The target is an acylphosphatase from Actinomycetota.

Target sequence: MSAVVRVHVLVSGHVQGVGYRWFVRGLADAAGLAGSARNLPDGRVEVELEGPADDVRAVVAALEGPRAPGAVTGVTREERPVQGGRGFTTG

Starting nanobody, numbered sequentially along the chain: QVQLQESGGGLVQAGSSLRLACAATGSTSGIKLMGWYRQAPGKQRGMVAIIFNGGGLLYADSVKGRFTISRDNAKNTVYLQMNSLKPEDTATYYCHATALKPDSDIGEYENYWGQGTQVTVSS

Co-folded model of the target and the binder:
């Protein structure tokens, strides 16, 4: 059966104040994924994505591979419990 | 593995249109999204437009309303119609895809890039 997953992603680099969260929201919206993108005090962006595993994994790869707005220098990921939410928020 | 080949670039005057094409070959059944990025000299590569398997679209604000991404599934080809071109659209345009790694035991995805096609818009 197709699994729904939730992934917590920490994005390092010059990723705050450069439109990165709006890029992440755009990807998530286009892929139909739930989650969030939030600036952290340490300069990283925290991203959570929830949805079908294949779609989540493809979006996560797109976050780190292409030169998205800003300059990504690192991405870490961790699976989290599914929350069942809808929509995508930024903070 | 996926191979991407861009075409359609060139030198045009401001206000003109161009249509870029990106043909995907190889293990194309694993592609989840395709898109266009661009890079001007001395700048970082930036997203222009993305199209997902399911039809979802994303555009950079700077091109919204002027550029249109579309896909021909039968040919595994993605197009970028670029209207009302401006000198600031001058860049090398790269096709991009995210596709399932063929040998991944855990369903890993990876990024593939084309070689780029030059678009130059003169004032």
């Amino acid at each position: 059966m197709s699994a729904v997953v939730r992934v917590h992603v920490l994005v390092s680099g010059h990723v705050q104040g450069v439109g990165y969260r709006w890029f992440v929201r755009g990807l998530a919206d286009a892929a139909g994924l739930a989650g969030s993108a939030r600036n952290l005090p340490d300069g990283r962006v925290e991203v959570e994505l929830e949805g079908p595993a294949d779609d989540v994994r493809a979006v996560v790869a797109a976050l780190e591979g292409p030169r998205a707005p800003g300059a990504v220098t690192g991405v870490t990921r961790e699976e989290r419990p599914v929350q069942g939410g809808r929509g995508f928020t930024t903070g | 593995q996926v191979q991407l080949q861009e075409s359609g670039g060139g030198l045009v005057q401001a206000g003109s249109s161009l249509r870029l094409a990106c043909a995907a070959t190889g293990s194309t059944s694993g592609i989840k999204l395709m898109g266009w990025y661009r890079q001007a000299p001395g700048k970082q590569r930036g997203m222009v437009a993305i199209i997902f398997n399911g039809g979802g679209l994303l555009y950079a604000d700077s091109v919204k309303g002027r550029f249109t991404i579309s896909r021909d599934n039968a040919k595994n080809t993605v197009y970028l119609q670029m209207n009302s071109l401006k000198p600031e659209d001058t860049a090398t345009y790269y096709c991009h895809a995210t596709a399932l790694k063929p040998d991944s035991d855990i369903g890993e995805y990876e990024n593939y890039w084309g070689q780029g096609t030059q678009v130059t818009v003169s004032s």

All structures and binding changes described here are computed predictions, not measurements.

## Mutant 1: K32R and L58F

Are K32R in the binder's CDR1 and L58F in its CDR2, made together, favourable or unfavourable for predicted binding?

Unfavourable. In the starting design, Lys32 forms a salt bridge with target Asp55, and Leu58 rests against Gly26 and Leu27 on a target helix. With both side chains enlarged, the binder cannot be placed reliably, and neither mutation can be blamed alone. The starting design remains the current lead.

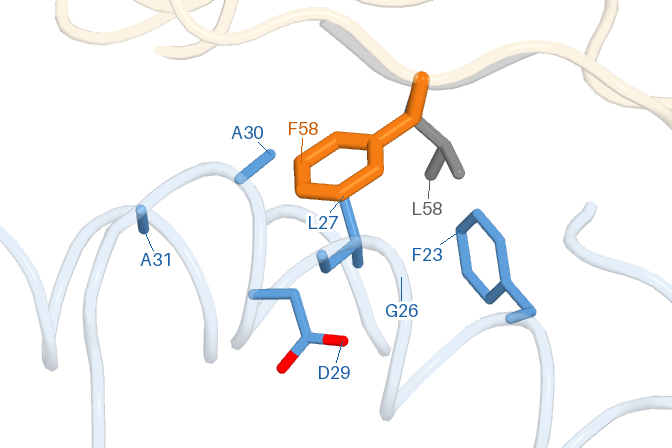
L58F laid onto the starting pose, with the old side chain gray, the new one orange, and target residues including Gly26 and Leu27 blue. The close-ups each come from a single predicted structure, whose polar contacts are dashed; the text counts only contacts that most of the models share.

## Mutant 2: N111A

What is the predicted effect of N111A, in CDR3, on binding?

Negative. Binder Asn111 hydrogen-bonds to the backbone of target Ala61. Alanine's methyl group cannot make that bond, which may be why the mutant has no dependable docking position.

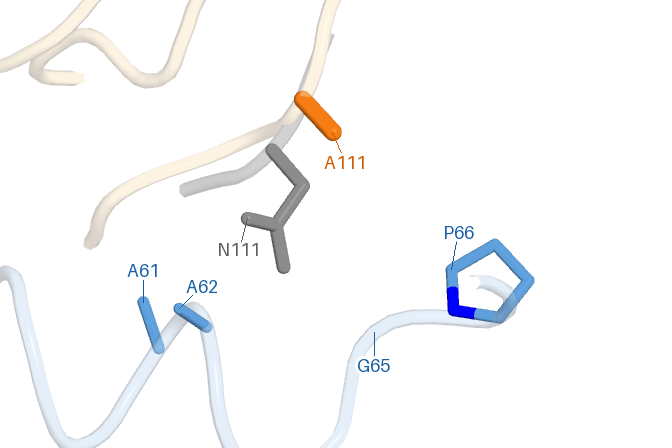
N111A beside target Ala61, Ala62, Gly65 and Pro66.

## Mutant 3: L58V

What is the net effect on modelled binding when the current lead takes L58V?

A net loss. Valine is shorter than leucine and branches nearer the backbone, so it may not reach target Gly26 and Leu27. The mutant's placement is too uncertain to confirm this.

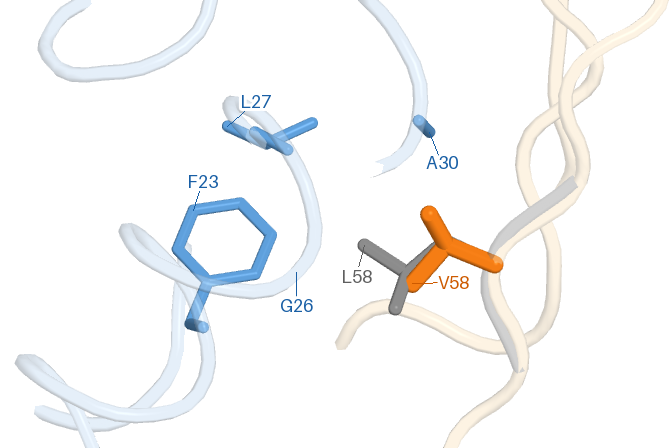
L58V overlaid on the earlier pose, near target Phe23, Gly26 and Leu27.

## Mutant 4: T98V

What is the expected binding outcome of T98V, in CDR3?

Probably improved binding. Binder Thr98 lies against target Ala58, and valine keeps that contact while adding Ala62. The swap replaces a hydroxyl with a methyl at almost the same size, which plausibly suits this nonpolar, alanine-rich helix face. T98V is carried forward in the current lead.

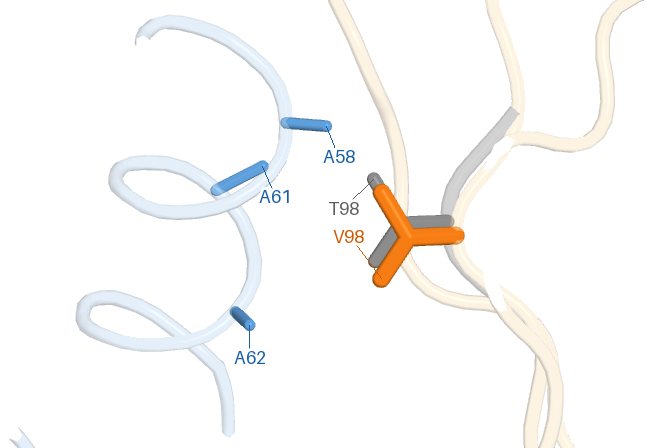
T98V facing target Ala58, Ala61 and Ala62.

## Mutant 5: N111M

Does N111M favour or disfavour predicted binding?

It strongly disfavours it. Methionine is long and flexible but has no amide to bond with the backbone of target Ala61, and no reliable complex emerges. Hydrophobic bulk appears to be a poor substitute for that polar contact.

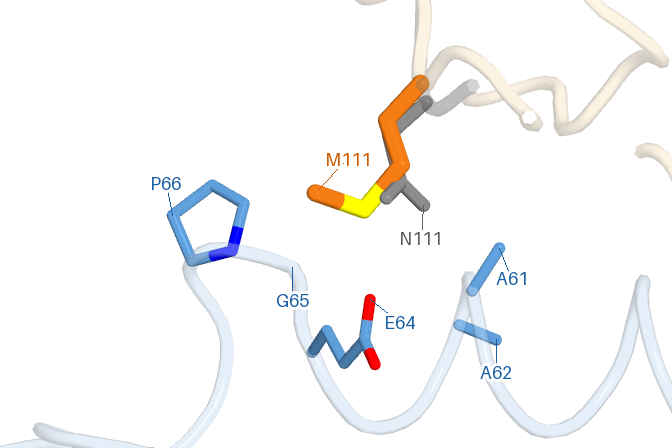
N111M set on the earlier pose, near target Ala61, Glu64 and Gly65.

## Mutant 6: L58N

Is L58N predicted to be favourable or unfavourable for binding?

Neither; it looks about neutral. Binder Asn58 gives up leucine's contact with target Leu27, but stays against Gly26 and hydrogen-bonds to its backbone. Elsewhere, binder Ile50 picks up target Leu27 and Ala30, and binder Tyr37 meets target Phe23. The gains and the loss seem to cancel, and the current lead keeps Leu58.

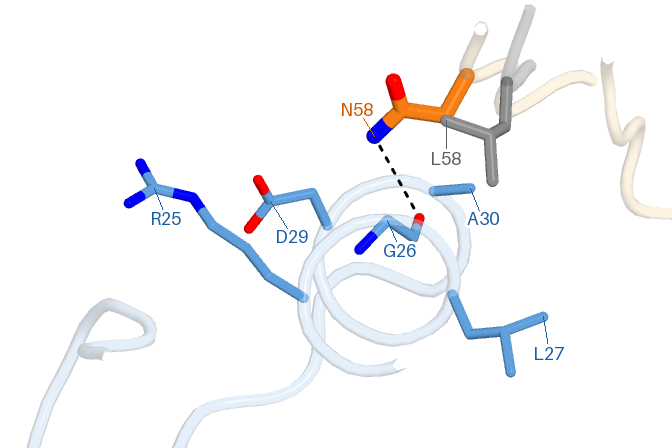
L58N alongside target Gly26, Leu27 and Ala30.

## Mutant 7: G56M

In brief, what is the computed effect of G56M, in CDR2, on binding?

Strongly negative. Binder Gly56 only grazes target Ala30, yet with methionine there the binder finds no convincing position. There may be no room for a side chain, or the loop may need a backbone shape that glycine adopts most easily.

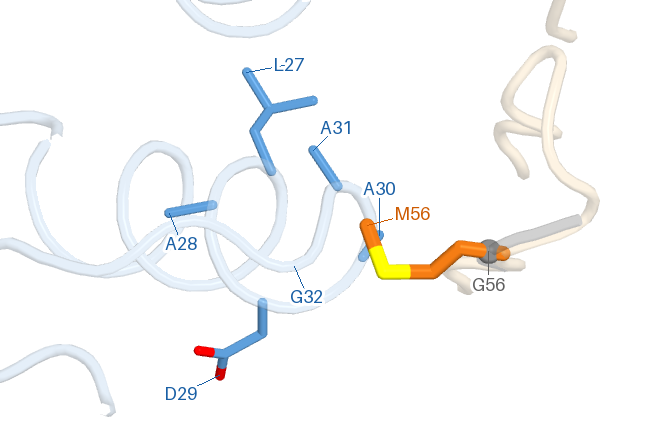
G56M placed on the earlier pose, by target Asp29, Ala30 and Ala31.

## Mutant 8: D105T

What net change in predicted binding follows from D105T, in CDR3?

A net gain. Neither aspartate nor threonine makes a lasting contact with the target here, so the contacts do not explain the result. Removing a negative charge could have an indirect effect, but that is conjecture. D105T joins T98V in the current lead.

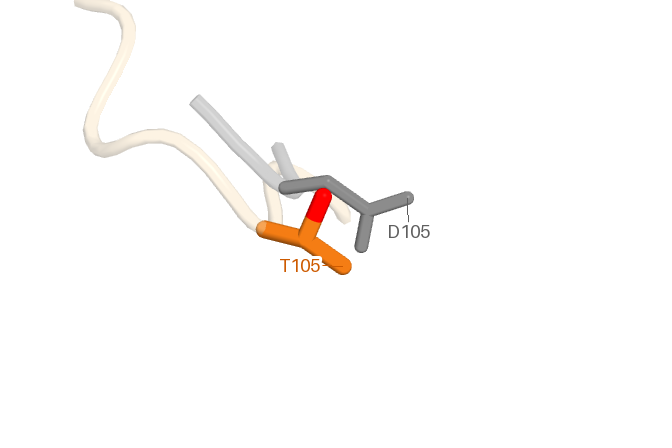
D105T, with no target residue near enough to be drawn.

## Mutant 9: Y109H

What binding outcome is expected from Y109H, in CDR3?

Probably diminished binding. Binder Tyr109 spreads across target Asp54, Arg57 and Ala58, whereas the smaller histidine ring no longer reaches Asp54. The salt bridge from binder Lys32 to target Asp55 also disappears, suggesting that tyrosine helps hold its neighbours in place.

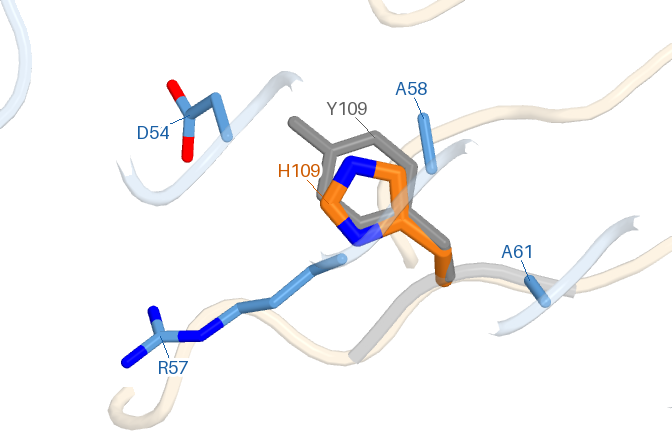
Y109H against target Asp54, Arg57 and Ala58.

## Mutant 10: N111K

Is modelled binding favoured or disfavoured by N111K?

It is heavily disfavoured, and the binder's placement becomes uncertain. Lysine can donate hydrogen bonds, but from a charged group at the end of a longer chain. As with alanine and methionine, the likely problem is the loss of a short amide that fits against the backbone of target Ala61.

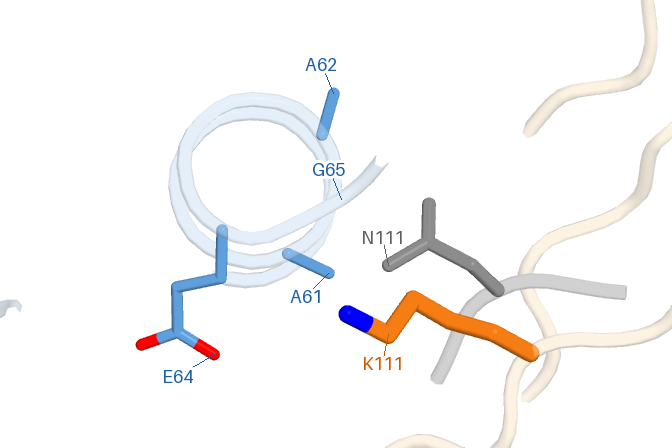
N111K near target Ala61, Ala62, Glu64 and Gly65.

## Mutant 11: F52Y and L58F

Is the CDR2 pair F52Y and L58F favourable or unfavourable for predicted binding?

Favourable. Binder Tyr52 keeps phenylalanine's contacts with target Ala30 and Ala31, leaves Leu27 and Val59, and gains a hydrogen bond to Asp55. Binder Phe58 stays on target Gly26 and trades Leu27 for the aromatic Trp22 and Phe23, while binder Ile50 takes over Leu27.

Both the new hydrogen bond and the ring-to-ring packing could help, but their shares cannot be separated. The earlier loss with K32R and L58F evidently does not rule out phenylalanine at 58. Both mutations enter the current lead.

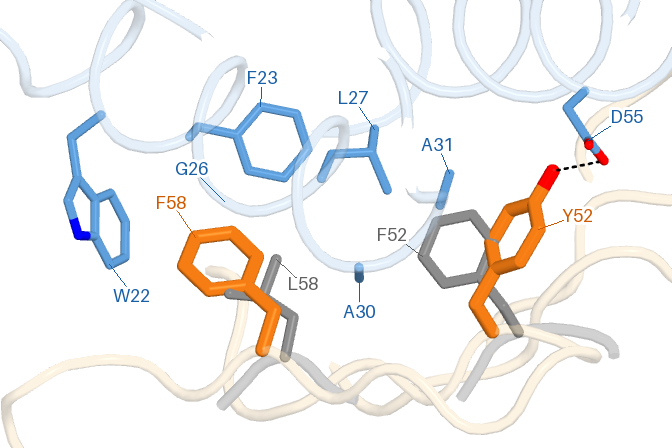
F52Y and L58F among target Trp22, Phe23, Gly26, Ala30, Ala31 and Asp55.

## Mutant 12: G56L

Briefly, what effect is G56L predicted to have on binding?

A very negative one. Leucine puts a branched side chain where glycine just brushes target Ala30, and no trustworthy arrangement results. As with methionine, crowding or loop strain is a reasonable guess.

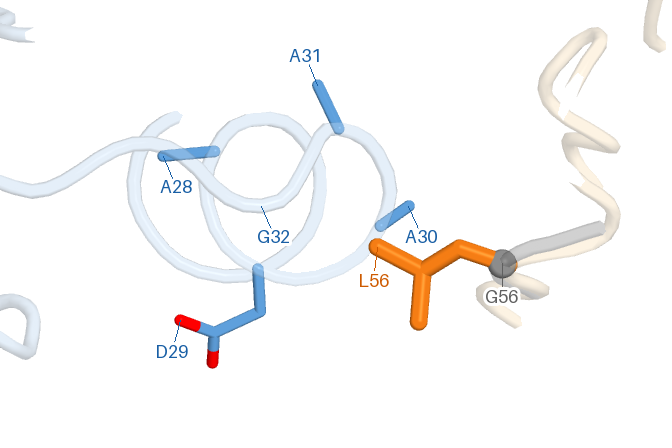
G56L superimposed on the earlier pose, near target Asp29, Ala30 and Ala31.

## Mutant 13: K32W and G107F

What is the net effect on computed binding of K32W in CDR1 together with G107F in CDR3?

A large net loss. In the current lead, Lys32 forms salt bridges with target Asp54 and Asp55, and the backbone of binder Gly107 hydrogen-bonds to target Arg57, a role Ile106 plays in the starting design. Tryptophan removes the positive charge, and phenylalanine may distort the loop. The mutant cannot be docked with confidence, and either change could be responsible.

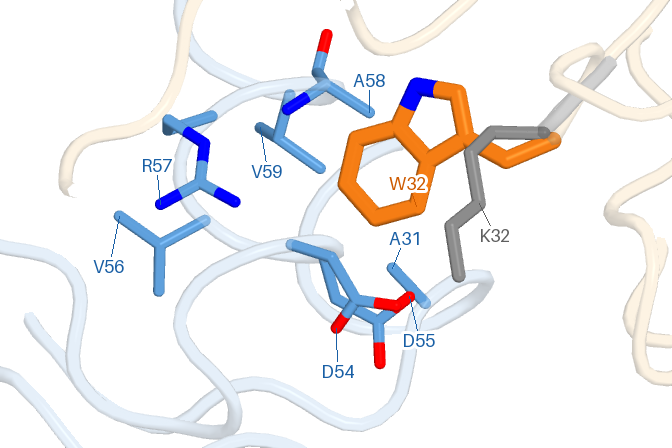
K32W overlaid on the earlier pose, beside target Asp54, Asp55 and Ala58.

## Mutant 14: Y59F

What is the expected outcome for binding of Y59F, in CDR2?

Probably little change. Binder residue 59 makes only glancing contact with target Trp22 whichever ring it carries, so the hydroxyl seems to matter little. The current lead retains Tyr59.

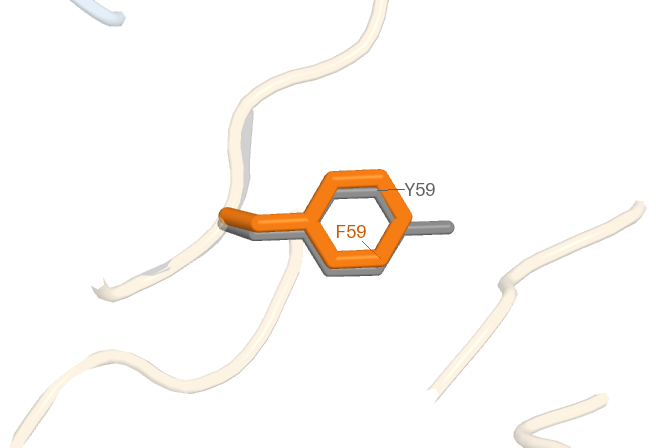
Y59F, with no target residue within drawing range.

## Mutant 15: F58Y

Does F58Y favour or disfavour computed binding?

It disfavours it sharply. Binder Tyr58 holds on to target Gly26 but loses Trp22 and Phe23. In the binder's framework, Met47 also loses target Trp22, and Tyr37 moves from target Pro66 to Phe23. The added hydroxyl probably fits poorly in this nonpolar patch, unlike that of binder Tyr52, which has an aspartate within reach.

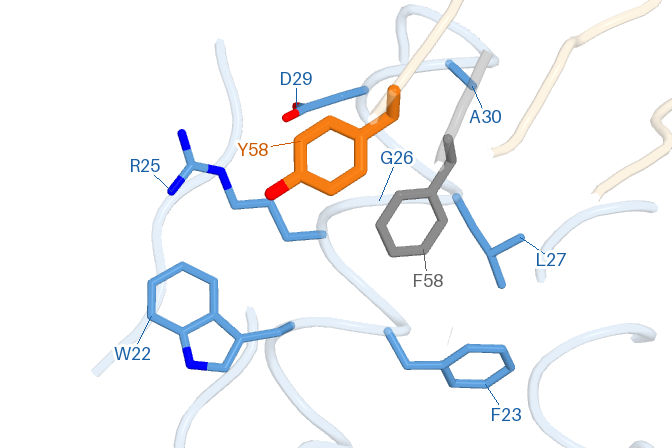
F58Y next to target Trp22, Phe23 and Gly26.

## Mutant 16: V98M and G107E

Are V98M and G107E, both in CDR3, jointly favourable or unfavourable for modelled binding?

Highly unfavourable, with no well-defined complex. Methionine may be too long for the space valine fills against target Ala58 and Ala62. Glutamate might seem a natural partner for target Arg57, but replacing glycine could upset the existing backbone hydrogen bond. The pair does not reveal which matters more.

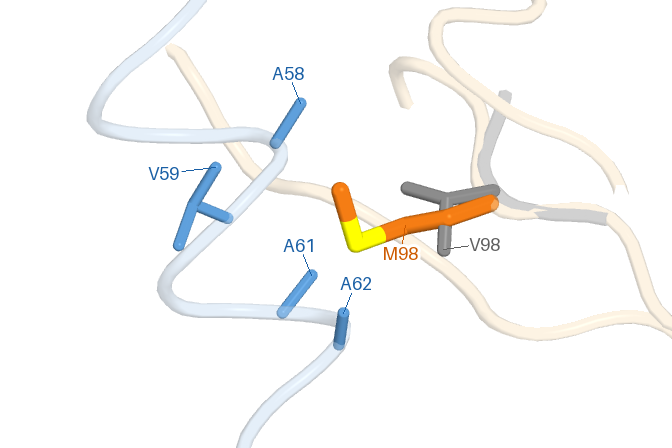
V98M set on the earlier pose, facing target Ala58, Ala61 and Ala62.

## Mutant 17: F58P and G107S

In short, what is the predicted effect of F58P with G107S on binding?

Strongly negative. Binder Pro58 merely skims target Trp22 and Gly26, without phenylalanine's broad packing, and binder Ser107 only brushes target Arg57, with the backbone hydrogen bond gone. The binder shifts, and its Val98 loses target Ala58. Contacts erode at both mutated sites, so both may contribute.

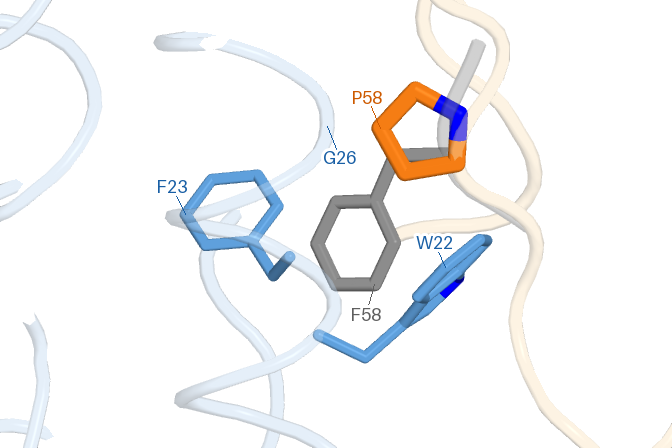
F58P near target Trp22, Phe23 and Gly26, with the old binder laid onto the new pose.

## Mutant 18: Y59G and Y109I

What is the net effect on predicted binding when the current lead takes Y59G and Y109I?

A large net loss, leaving the docking unresolved. Isoleucine probably cannot cover target Asp54, Arg57 and Ala58 as the flat ring of binder Tyr109 does. Binder Tyr59 hardly meets the target, but glycine there could loosen the strand that carries Phe58, so it cannot be assumed harmless.

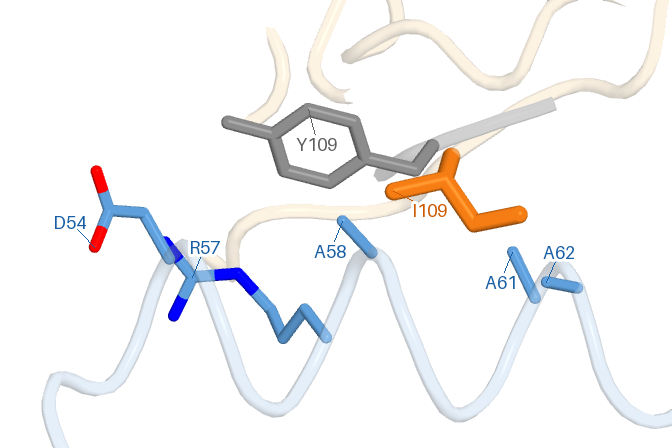
Y109I placed on the earlier pose, by target Asp54, Arg57 and Ala58.

## Mutant 19: G56D and Y109V

What binding outcome is expected from G56D combined with Y109V?

Probably much weaker binding, and no credible placement is found. Aspartate adds bulk and charge near target Ala30, while valine removes the ring lying over target Asp54, Arg57 and Ala58. Earlier single mutations suggest that both binder positions are sensitive, though neither of these substitutions is tested alone.

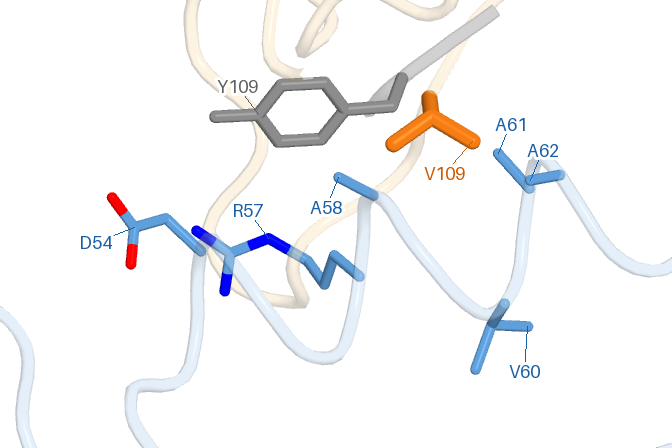
Y109V superimposed on the earlier pose, near target Asp54, Arg57 and Ala58.

## What the target wants from a binder

The best design overall carries F52Y, L58F, T98V and D105T. It has a confidently modelled interface and is predicted to bind far better than the starting nanobody.

Final sequence: QVQLQESGGGLVQAGSSLRLACAATGSTSGIKLMGWYRQAPGKQRGMVAIIYNGGGLFYADSVKGRFTISRDNAKNTVYLQMNSLKPEDTATYYCHAVALKPDSTIGEYENYWGQGTQVTVSS

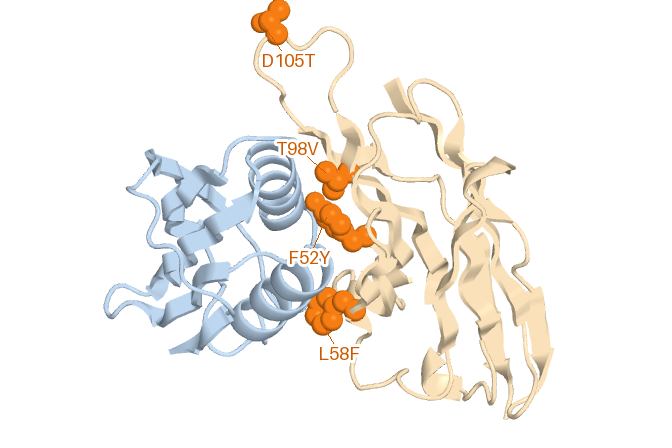
The whole final complex, with the target pale blue, the binder pale orange and the side chains that differ from the start as orange spheres.

Along the target helix that bears Trp22 through Ala31, the predictions favour hydrophobic and aromatic cover. Binder Phe58 and Met47 meet target Trp22 and Phe23, and binder Ile50 covers Leu27. Binder Tyr52 lies on target Ala30 and Ala31 while hydrogen-bonding to Asp55.

Along the other helix, they favour a closely matched mix of binder side chains: positive Lys32 for target Asp54 and Asp55, the broad Tyr109 ring over Asp54, Arg57 and Ala58, compact nonpolar Val98 for Ala58 and Ala62, and the short Asn111 amide for the Ala61 backbone. The binder's Gly107 backbone bonds to target Arg57, and its Tyr37 rests on Pro66 in the target loop beyond. Threonine is preferred to aspartate at binder position 105, for reasons the contacts do not show.

The predictions argue against giving binder position 56 a side chain, replacing Asn111, shrinking Tyr109 or adding a hydroxyl to Phe58. They also favour keeping Lys32 and Gly107, although that evidence comes only from paired mutations.